# Side-chain chemistry at a nanobody–phosphoesterase interface

A surface that mixes acidic, basic and hydrophobic groups poses a problem of compensation: each polar group that a binder strips of water needs a new partner, while nonpolar patches need close packing. The site considered here, on a phosphoesterase from Eubacteriales, presents this mixture to a nanobody (VHH). All structures and binding outcomes are computational predictions, and none comes from an assay.

Target sequence: MDGSQIYCVHDRGVEGGIMMKLIVFSDSHRRNSSDMLVIIDEEKPDAVLHLGDVVDDADDIRSVYPDLKVYNVRGNNDYGWRAQDVQDNLIVCAGQVKLFLTHGHLYGVRRNTKALAAAARRHDCQMALYGHTHEAEIDRDGGILIANPGSISLPYVAAPPSYLRLVIEETDIQPEIIYLDQKR

Starting nanobody: EVQLVESGGGVVQPGRSLRLSCAASGFTDDTELSHWVRQAPGKGLEWIGNINDGGFTLYNPSLKSLVTISRDDSTNTLYLQMNSLRAEDTAIYYCARRARNEEEEEPESLLYWGKGTLVTVSS

This is the structural model for those sequences.
């Protein structure tokens, strides 16, 4: 086993028609915690996914929203005691789909996402979520949906800060990159 | 050895369309995410959008209706189509692609940038 653990947003079998909303953040780097909290309050998601850099930011979300399901993974800047029990990868079940969560640094995502897609495929996941590059992306590789929310705090190439909204109904995944409004 | 060369800029009348090109050479990494960025006189950088190797695009919401990004893999060339140009579209237009240096918290330092091509929208 590659150390990936499986968590389900809903553990019980429920007939179709249930819409689930997940909000995905990455690469917050101890910044813009207030923006993430405002987004969570506005979006009212069923769960939050945080893709690393850094674990402390996911813990901050948990402290404000103790009843919210928060799933997070370790990034390349996550070391030491706060990160020692945080996994490098997770599998999250939502609706009838499995999401492979990673920061991406262990899969060479700055070069390409082929190794990441292969890992998601090996775990029978329909989607892989990664960060690390600070570049928002939605792509497909051999039937695997691949997405990066971008950085909520340190976006690449002068892009606005961003996050990913996932709306899931049974096997249908609708990803959307949401950019924060820039002041005029 | 790595080069990004923008072309197609110039003076153009309002309401016209313009297509910019970015020819890439010398890249040895496998990253396929390429960007267009612009800088108007006296302003900061403004991200226009990106495109990956599969042809999927993301756009700055403020520009989404005005631009289209495309690529030609056979010539390793990136395109920016701009329509109904306005005076505020006057800017230096850059293409950018991932640099070899990674792993730092300075994301923009990880990019190769072209020299830019000037577009002036003027009567």
């Amino acid at each position: 086993m590659d150390g990936s653990q499986i968590y389900c947003v809903h553990d019980r079998g429920v007939e179709g028609g249930i819409m689930m909303k997940l909000i995905v953040f990455s690469d917050s780097h101890r910044r813009n915690s207030s923006d993430m909290l405002v987004i969570i309050d506005e979006e009212k998601p069923d769960a939050v996914l945080h893709l690393g850099d850094v674990v402390d930011d996911a813990d901050d979300i948990r402290s404000v929203y103790p009843d919210l399901k928060v799933y997070n993974v370790r990034g390349n800047n996550d070391y030491g005691w706060r990160a020692q029990d945080v996994q490098d990868n997770l599998i999250v079940c939502a609706g009838q789909v499995k999401l492979f969560l990673t920061h991406g640094h262990l899969y060479g995502v700055r070069r390409n996402t082929k190794a990441l897609a292969a890992a998601a495929r090996r775990h029978d996941c329909q989607m892989a979520l990664y960060g690390h590059t600070h570049e928002a992306e939605i792509d497909r590789d051999g039937g695997i949906l691949i997405a990066n929310p971008g950085s909520i705090s340190l976006p690449y190439v002068a892009a606005p800060p961003s996050y990913l909204r996932l709306v899931i109904e049974e096997t249908d995944i609708q990803p959307e990159i949401i950019y924060l409004d820039q002041k005029r | 050895e790595v080069q990004l060369v923008e072309s197609g800029g110039g003076v153009v009348q309002p309401g016209r369309s313009l297509r910019l090109s970015c020819a890439a050479s010398g890249f040895t990494d496998d990253t396929e995410l390429s960007h267009w960025v612009r800088q108007a006189p006296g302003k900061g950088l403004e991200w226009i959008g990106n495109i990956n190797d599969g042809g999927f695009t993301l756009y700055n919401p403020s520009l989404k209706s005005l631009v289209t990004i495309s690529r030609d893999d056979s010539t390793n060339t990136l395109y920016l189509q701009m329509n109904s140009l306005r005076a505020e579209d006057t800017a230096i237009y850059y293409c950018a692609r991932r640099a070899r240096n990674e792993e730092e918290e300075e994301p923009e330092s990880l990019l190769y940038w072209g020299k830019g091509t000037l577009v002036t929208v003027s009567s």

Numbering is sequential along each chain and follows no antibody scheme. Each mutant derives from the running best, initially the starting nanobody, and all mutated residues belong to the binder.

## F56L+L58D+L111V

In CDR2, Phe56 rests against target Asp139 and Arg140, and Leu58 against target Ala136, Glu137 and Ile177. In CDR3, Leu111 meets target Val157. When evaluated together, the mutations severely hurt predicted binding. No reliable pose emerges. A carboxylate beside target Glu137 is a plausible liability, although its effect is not isolated.

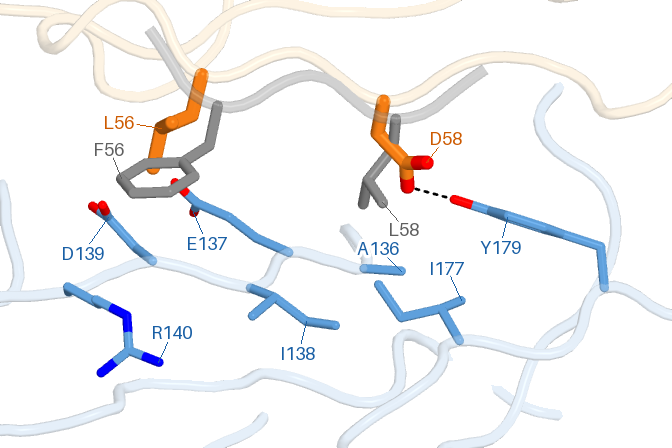
L58D and F56L near target Ala136 to Arg140, Ile177 and Tyr179, with old side chains gray, new ones orange and target residues blue. Dashes in these pictures mark polar contacts in a single prediction; the text goes by what most predictions agree on, which may be fewer bonds.

## G54N

Gly54 in CDR2 has no persistent target contact. For the G54N mutant, the interface is predicted to bind better, making it the running best. Asn54 hydrogen-bonds to target Asp139 and the backbone of target Arg140, and binder Asp53 no longer lies close to the like-charged Asp139. Both the new bonds and the reduced repulsion probably contribute.

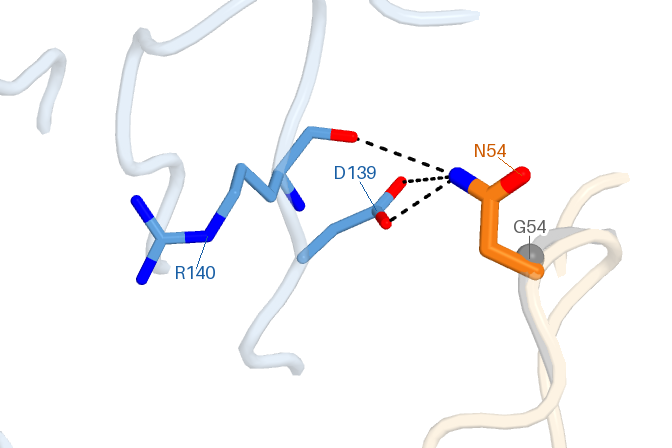
G54N with target Asp139 and Arg140.

## T31D

Thr31 in CDR1 also lacks a stable partner. If we introduce T31D, predicted binding holds steady, and the mutation is not retained. Asp31 lies against target Asn112, apparently without net benefit.

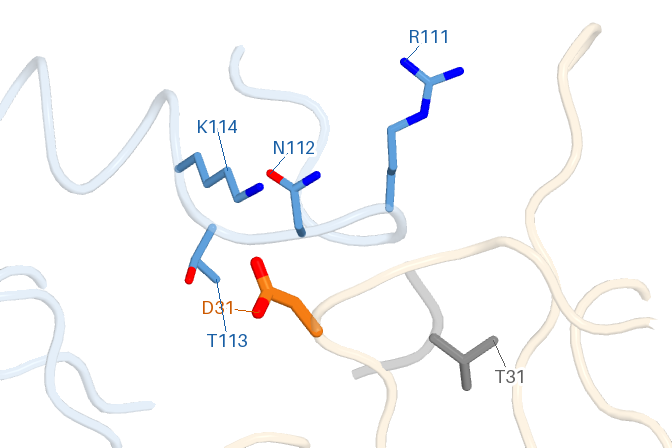
T31D near target Arg111 to Lys114, with the old binder superposed on the new pose.

## R98L+E106F+S109M

In CDR3, Arg98 forms a salt bridge with target Glu135, Glu106 has no lasting contact, and Ser109 grazes target Tyr156. This mutant is predicted to perform far worse than the running best. It cannot be placed confidently on the target, and loss of the salt bridge is a likely but unisolated cause.

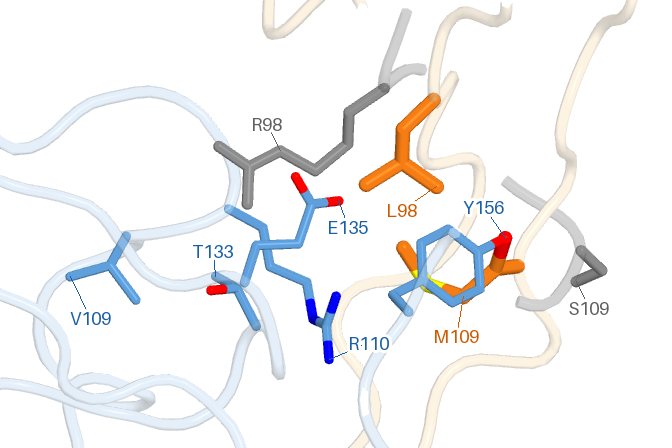
R98L and S109M near target Arg110, Thr133, Glu135 and Tyr156.

## H35V+E104Y+E108M

His35 in CDR1 hydrogen-bonds to target Glu135 and contacts target Val157. In CDR3, Glu104 has no regular partner and Glu108 brushes target Tyr156. On evaluation, the combination greatly hurts computed binding. No dependable complex results, possibly because valine cannot replace the histidine's hydrogen bond.

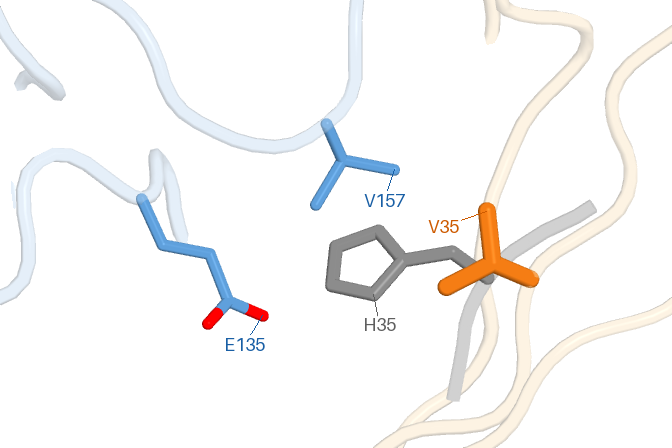
H35V with target Glu135 and Val157.

## F56I+P107D+L111I

Phe56 contacts target Asp139 and Arg140, Leu111 contacts target Tyr156 and Val157, and Pro107 in CDR3 has no consistent partner. The mutant interface is predicted to bind far better, and all three mutations are carried forward.

Ile56 now lies against target Ile138 and Asp139, Asp107 makes a backbone hydrogen bond with target Arg110, and Ile111 keeps the Val157 contact. Binder Asn52 gains a hydrogen bond to the target backbone at Ile138, while binder Asn50 and Arg98 recover their original bonds to it at Ala136 and Arg110. The compact isoleucine may let CDR2 settle against the target strand, but no single mutation can be credited.

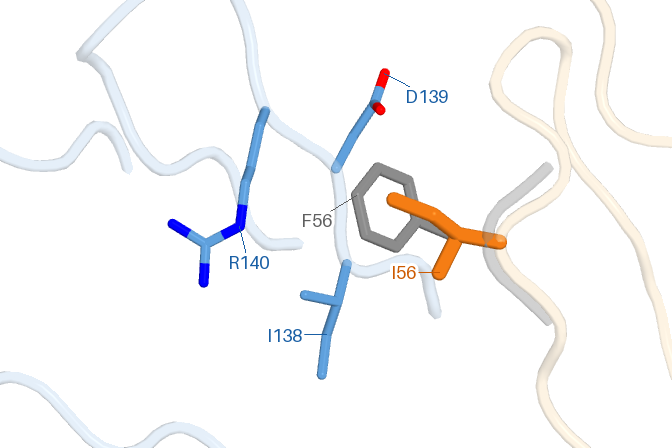
F56I with target Ile138, Asp139 and Arg140.

## S34D+E102P+I111L

Ser34 in CDR1 and Glu102 in CDR3 make no sustained contact, whereas Ile111 touches target Val157. If we introduce these mutations, we see looser predicted binding. Leu111 still reaches Val157 and binder Asp107 gains a salt bridge to target Arg111, but binder Asn50 loses its bond to the target backbone and binder Arg98 nears the like-charged target Arg110. The interface seems to shift unfavorably.

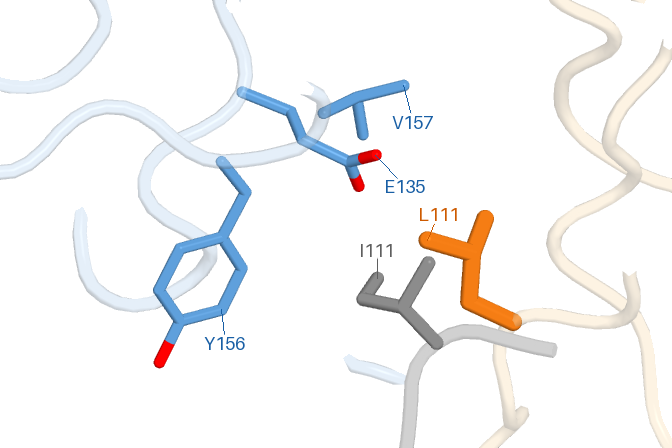
I111L with target Glu135, Tyr156 and Val157.

## E104S+E105P+E108T

Of these CDR3 glutamates, only Glu108 reaches the target, skimming its Arg110. The mutant is predicted to perform on par with the running best, which stands. Thr108 keeps the marginal contact and the others gain none, suggesting that these charges matter little.

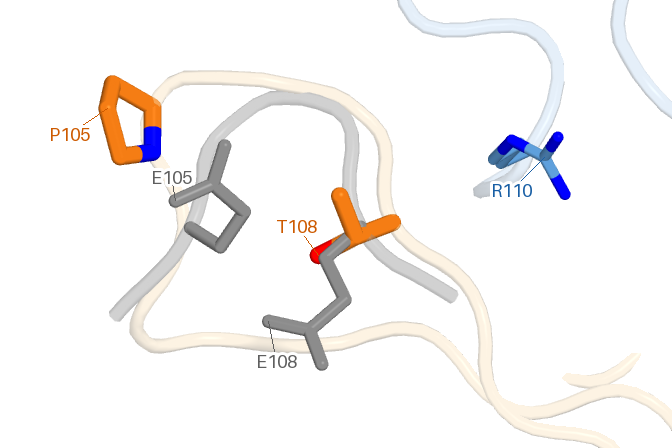
E108T and E105P with target Arg110.

## D29E+L58F+D107Y

Asp29 in CDR1 has no stable contact, Leu58 covers target Ala136, Glu137 and Ile177, and Asp107 bonds to target Arg110. Evaluated jointly, the mutations badly hurt modelled binding. Phe58 exchanges Ala136 for target Ile138, Tyr107 disengages, and binder Asn50, Asn52 and Arg98 lose their bonds to the target backbone. The larger ring at 58 may hold the surfaces apart, though Tyr107 could contribute.

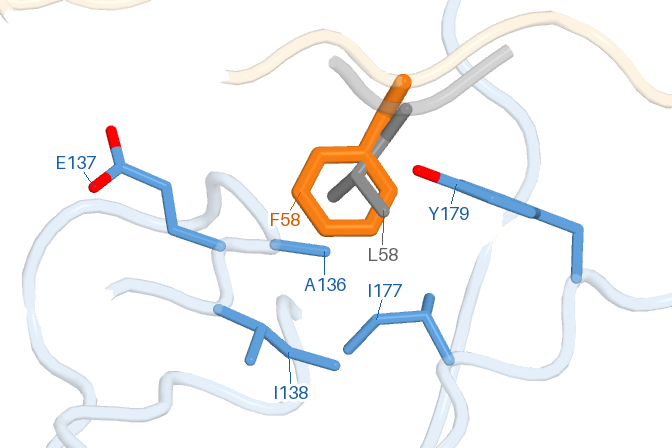
L58F with target Ala136, Glu137, Ile138, Ile177 and Tyr179.

## L110E

Binder Leu110 in CDR3 does not regularly touch the target. For L110E, the interface is expected to bind no differently, and the running best is unchanged. The glutamate finds no partner either, which probably explains the tolerance.

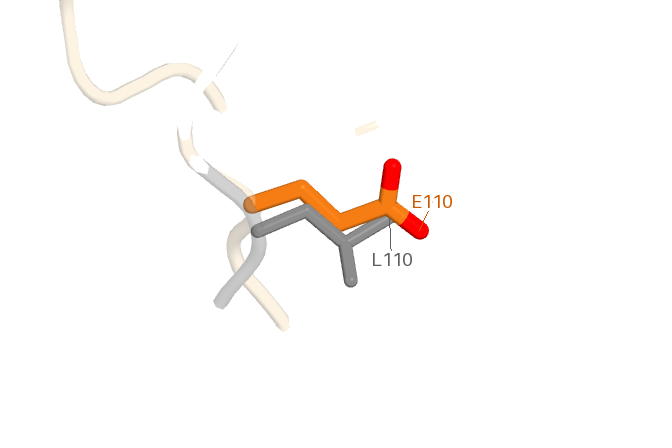
L110E, with no target residue near enough to be drawn.

## D29S+L33K+E103D

Leu33 in CDR1 lies across target Glu135 and Glu137, while Asp29 and the CDR3 residue Glu103 lack persistent contacts. If we introduce this set, predicted binding becomes much looser. Lys33 forms a salt bridge with Glu135 and bonds to the backbone of target Ala136, yet binder Asn50 and Asn52 lose their bonds to the target backbone, and binder His35 its packing against Glu135. Lysine may displace more than it supplies.

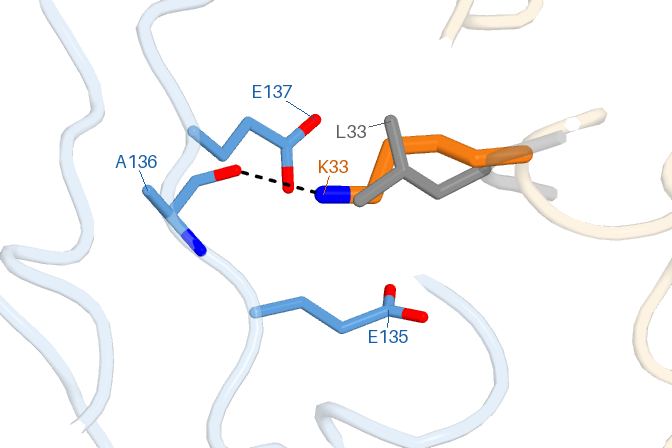
L33K with target Glu135, Ala136 and Glu137.

## E102P+E108T+S109M

Glu102 has no fixed partner, Glu108 grazes target Arg110, and Ser109 rests against that arginine. This mutant is predicted to perform better than the running best and replaces it. Met109 retains the Arg110 contact, while Pro102 and Thr108 make no lasting ones. The contacts do not explain the gain, although a stiffer loop or more nonpolar surface against the arginine might.

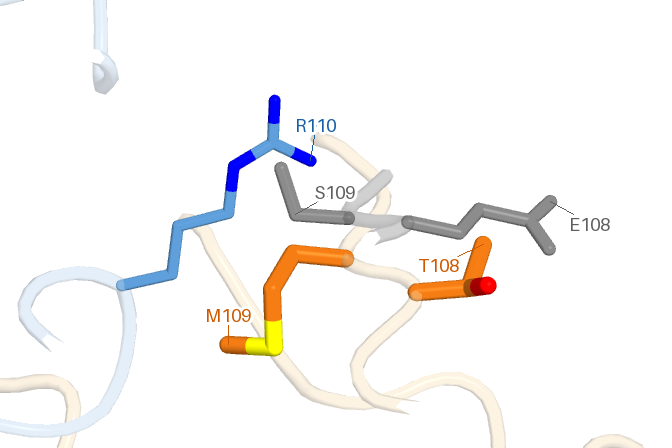
S109M and E108T with target Arg110.

## D30T+L33V+I56F

Asp30 in CDR1 hydrogen-bonds to target Asn112, Leu33 covers target Glu135 and Glu137, and Ile56 meets target Ile138 and Asp139. In combination, the mutations sharply hurt predicted binding. Thr30 disengages, Val33 scarcely reaches the glutamates, and Phe56 keeps only Asp139. Binder Asn50 and Asn52 again release the target backbone, so several losses probably accumulate.

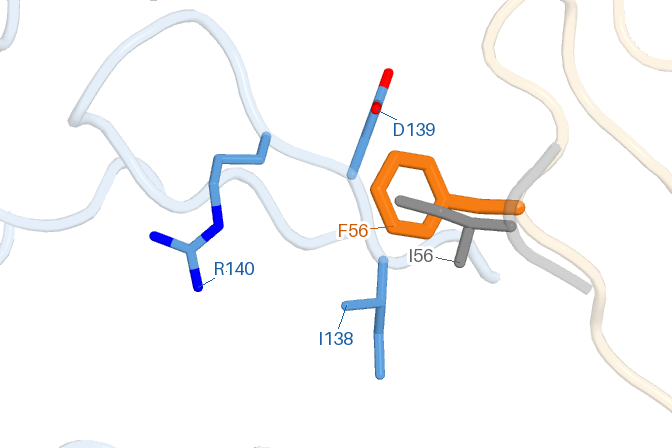
I56F with target Ile138, Asp139 and Arg140.

## N50L+R98H+I111V

Asn50 in CDR2 bonds to the backbone of target Ala136, Arg98 engages target Arg110, Thr133 and Glu135, and Ile111 touches target Val157. The mutant interface is computed to bind far worse. No credible pose is available to interpret, but leucine's side chain cannot hydrogen-bond, and a short, mostly neutral histidine probably replaces arginine poorly.

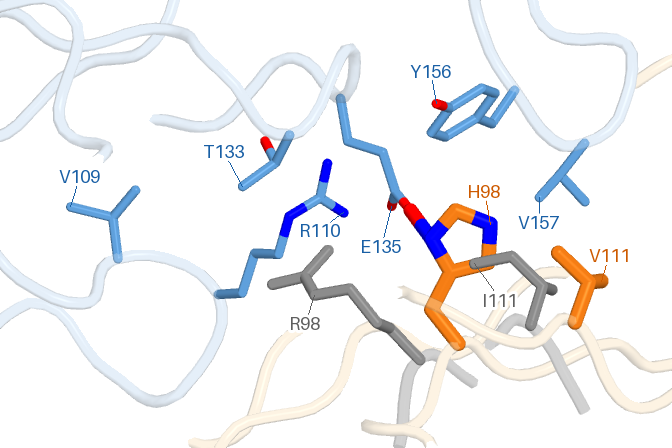
R98H and I111V near target Arg110, Thr133, Glu135 and Val157.

## D30N+N50H+I56M

Asp30 bonds to target Asn112 and Asn50 to target Ala136, while Ile56 adjoins target Ile138 and Asp139. If we make these substitutions, we see far looser modelled binding. His50 preserves the Ala136 bond, but Asn30 loses its partner, Met56 loses Ile138, and binder Asn52 and Asn54 release the target backbone. Altered shapes at 50 and 56 may misalign CDR2.

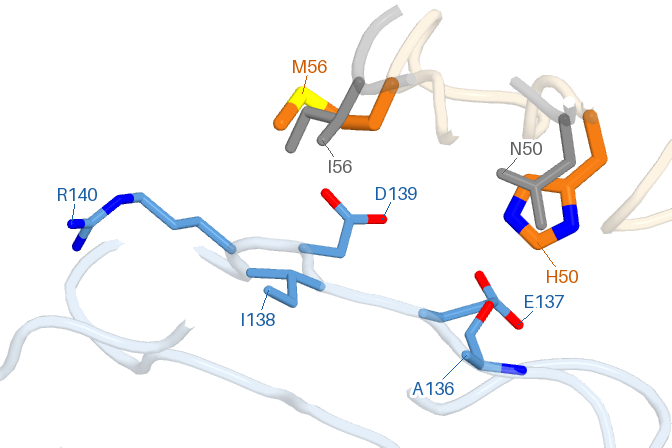
I56M and N50H with target Ala136 to Arg140.

## D30E+N54I+M109Q

Asp30 engages target Asn112, Asn54 bonds to target Asp139 and Arg140, and Met109 leans on target Arg110. The mutant is predicted to perform worse than the running best. Glu30 forms a salt bridge with target Lys114, binder Arg98 gains one with target Glu137, and Gln109 hydrogen-bonds to target Thr133 and Glu135. However, Ile54 merely rests against Arg140, binder Asn52 loses its bonds to Glu137 and Asp139, and binder Ile56 leaves Asp139. The CDR2 losses appear to outweigh the gains.

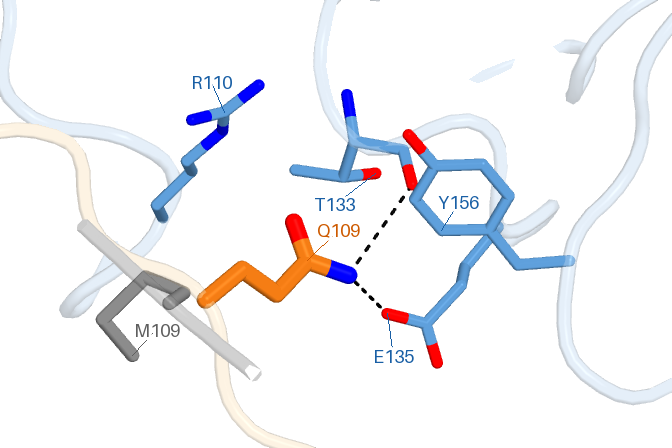
M109Q with target Arg110, Thr133, Glu135 and Tyr156.

## G54N+F56I+E102P+P107D+E108T+S109M+L111I

The best design overall carries these accumulated mutations. It has a confidently modelled interface and is predicted to bind far better than the starting nanobody.

Final sequence: EVQLVESGGGVVQPGRSLRLSCAASGFTDDTELSHWVRQAPGKGLEWIGNINDNGITLYNPSLKSLVTISRDDSTNTLYLQMNSLRAEDTAIYYCARRARNPEEEEDTMLIYWGKGTLVTVSS

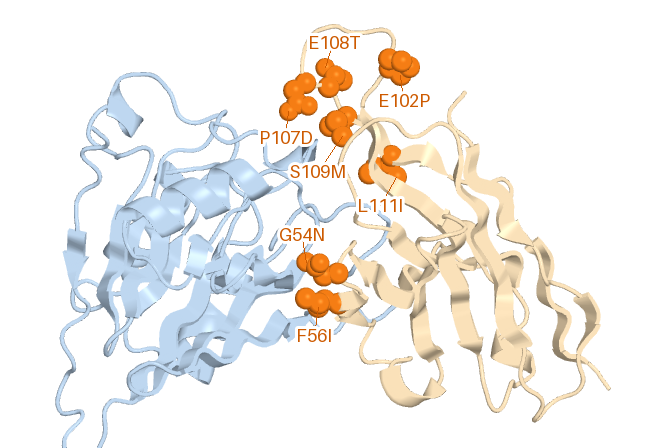
The final complex, with the target pale blue, the binder pale orange and side chains that differ from the start as orange spheres.

The predictions favor a CDR2 that closely follows the target from Ala136 to Arg140. Asparagines at binder positions 50, 52 and 54 hydrogen-bond to that backbone, with the aliphatic Ile56 and Leu58 packed alongside. Only Asn54 has its benefit isolated, so the other preferences are inferred from contacts and combined mutations.

Around target Glu135, the favored binder residues are a nonpolar Leu33, a hydrogen-bonding His35 and a positive Arg98. Binder Ile111 and the framework residues Trp47 and Trp113 cover target Val157. Binder Asp30, Asp107 and Met109 meet target Asn112, Arg111 and Arg110 through a hydrogen bond, a salt bridge and packing, respectively, while binder positions 104, 105, 108 and 110 appear permissive.

The predictions disfavor combinations that remove His35 or Arg98, replace Asp30 or Leu33, or put charge or aromatic bulk at 58. They also disfavor gaining salt bridges at the expense of the hydrogen bonds between CDR2 and the target backbone.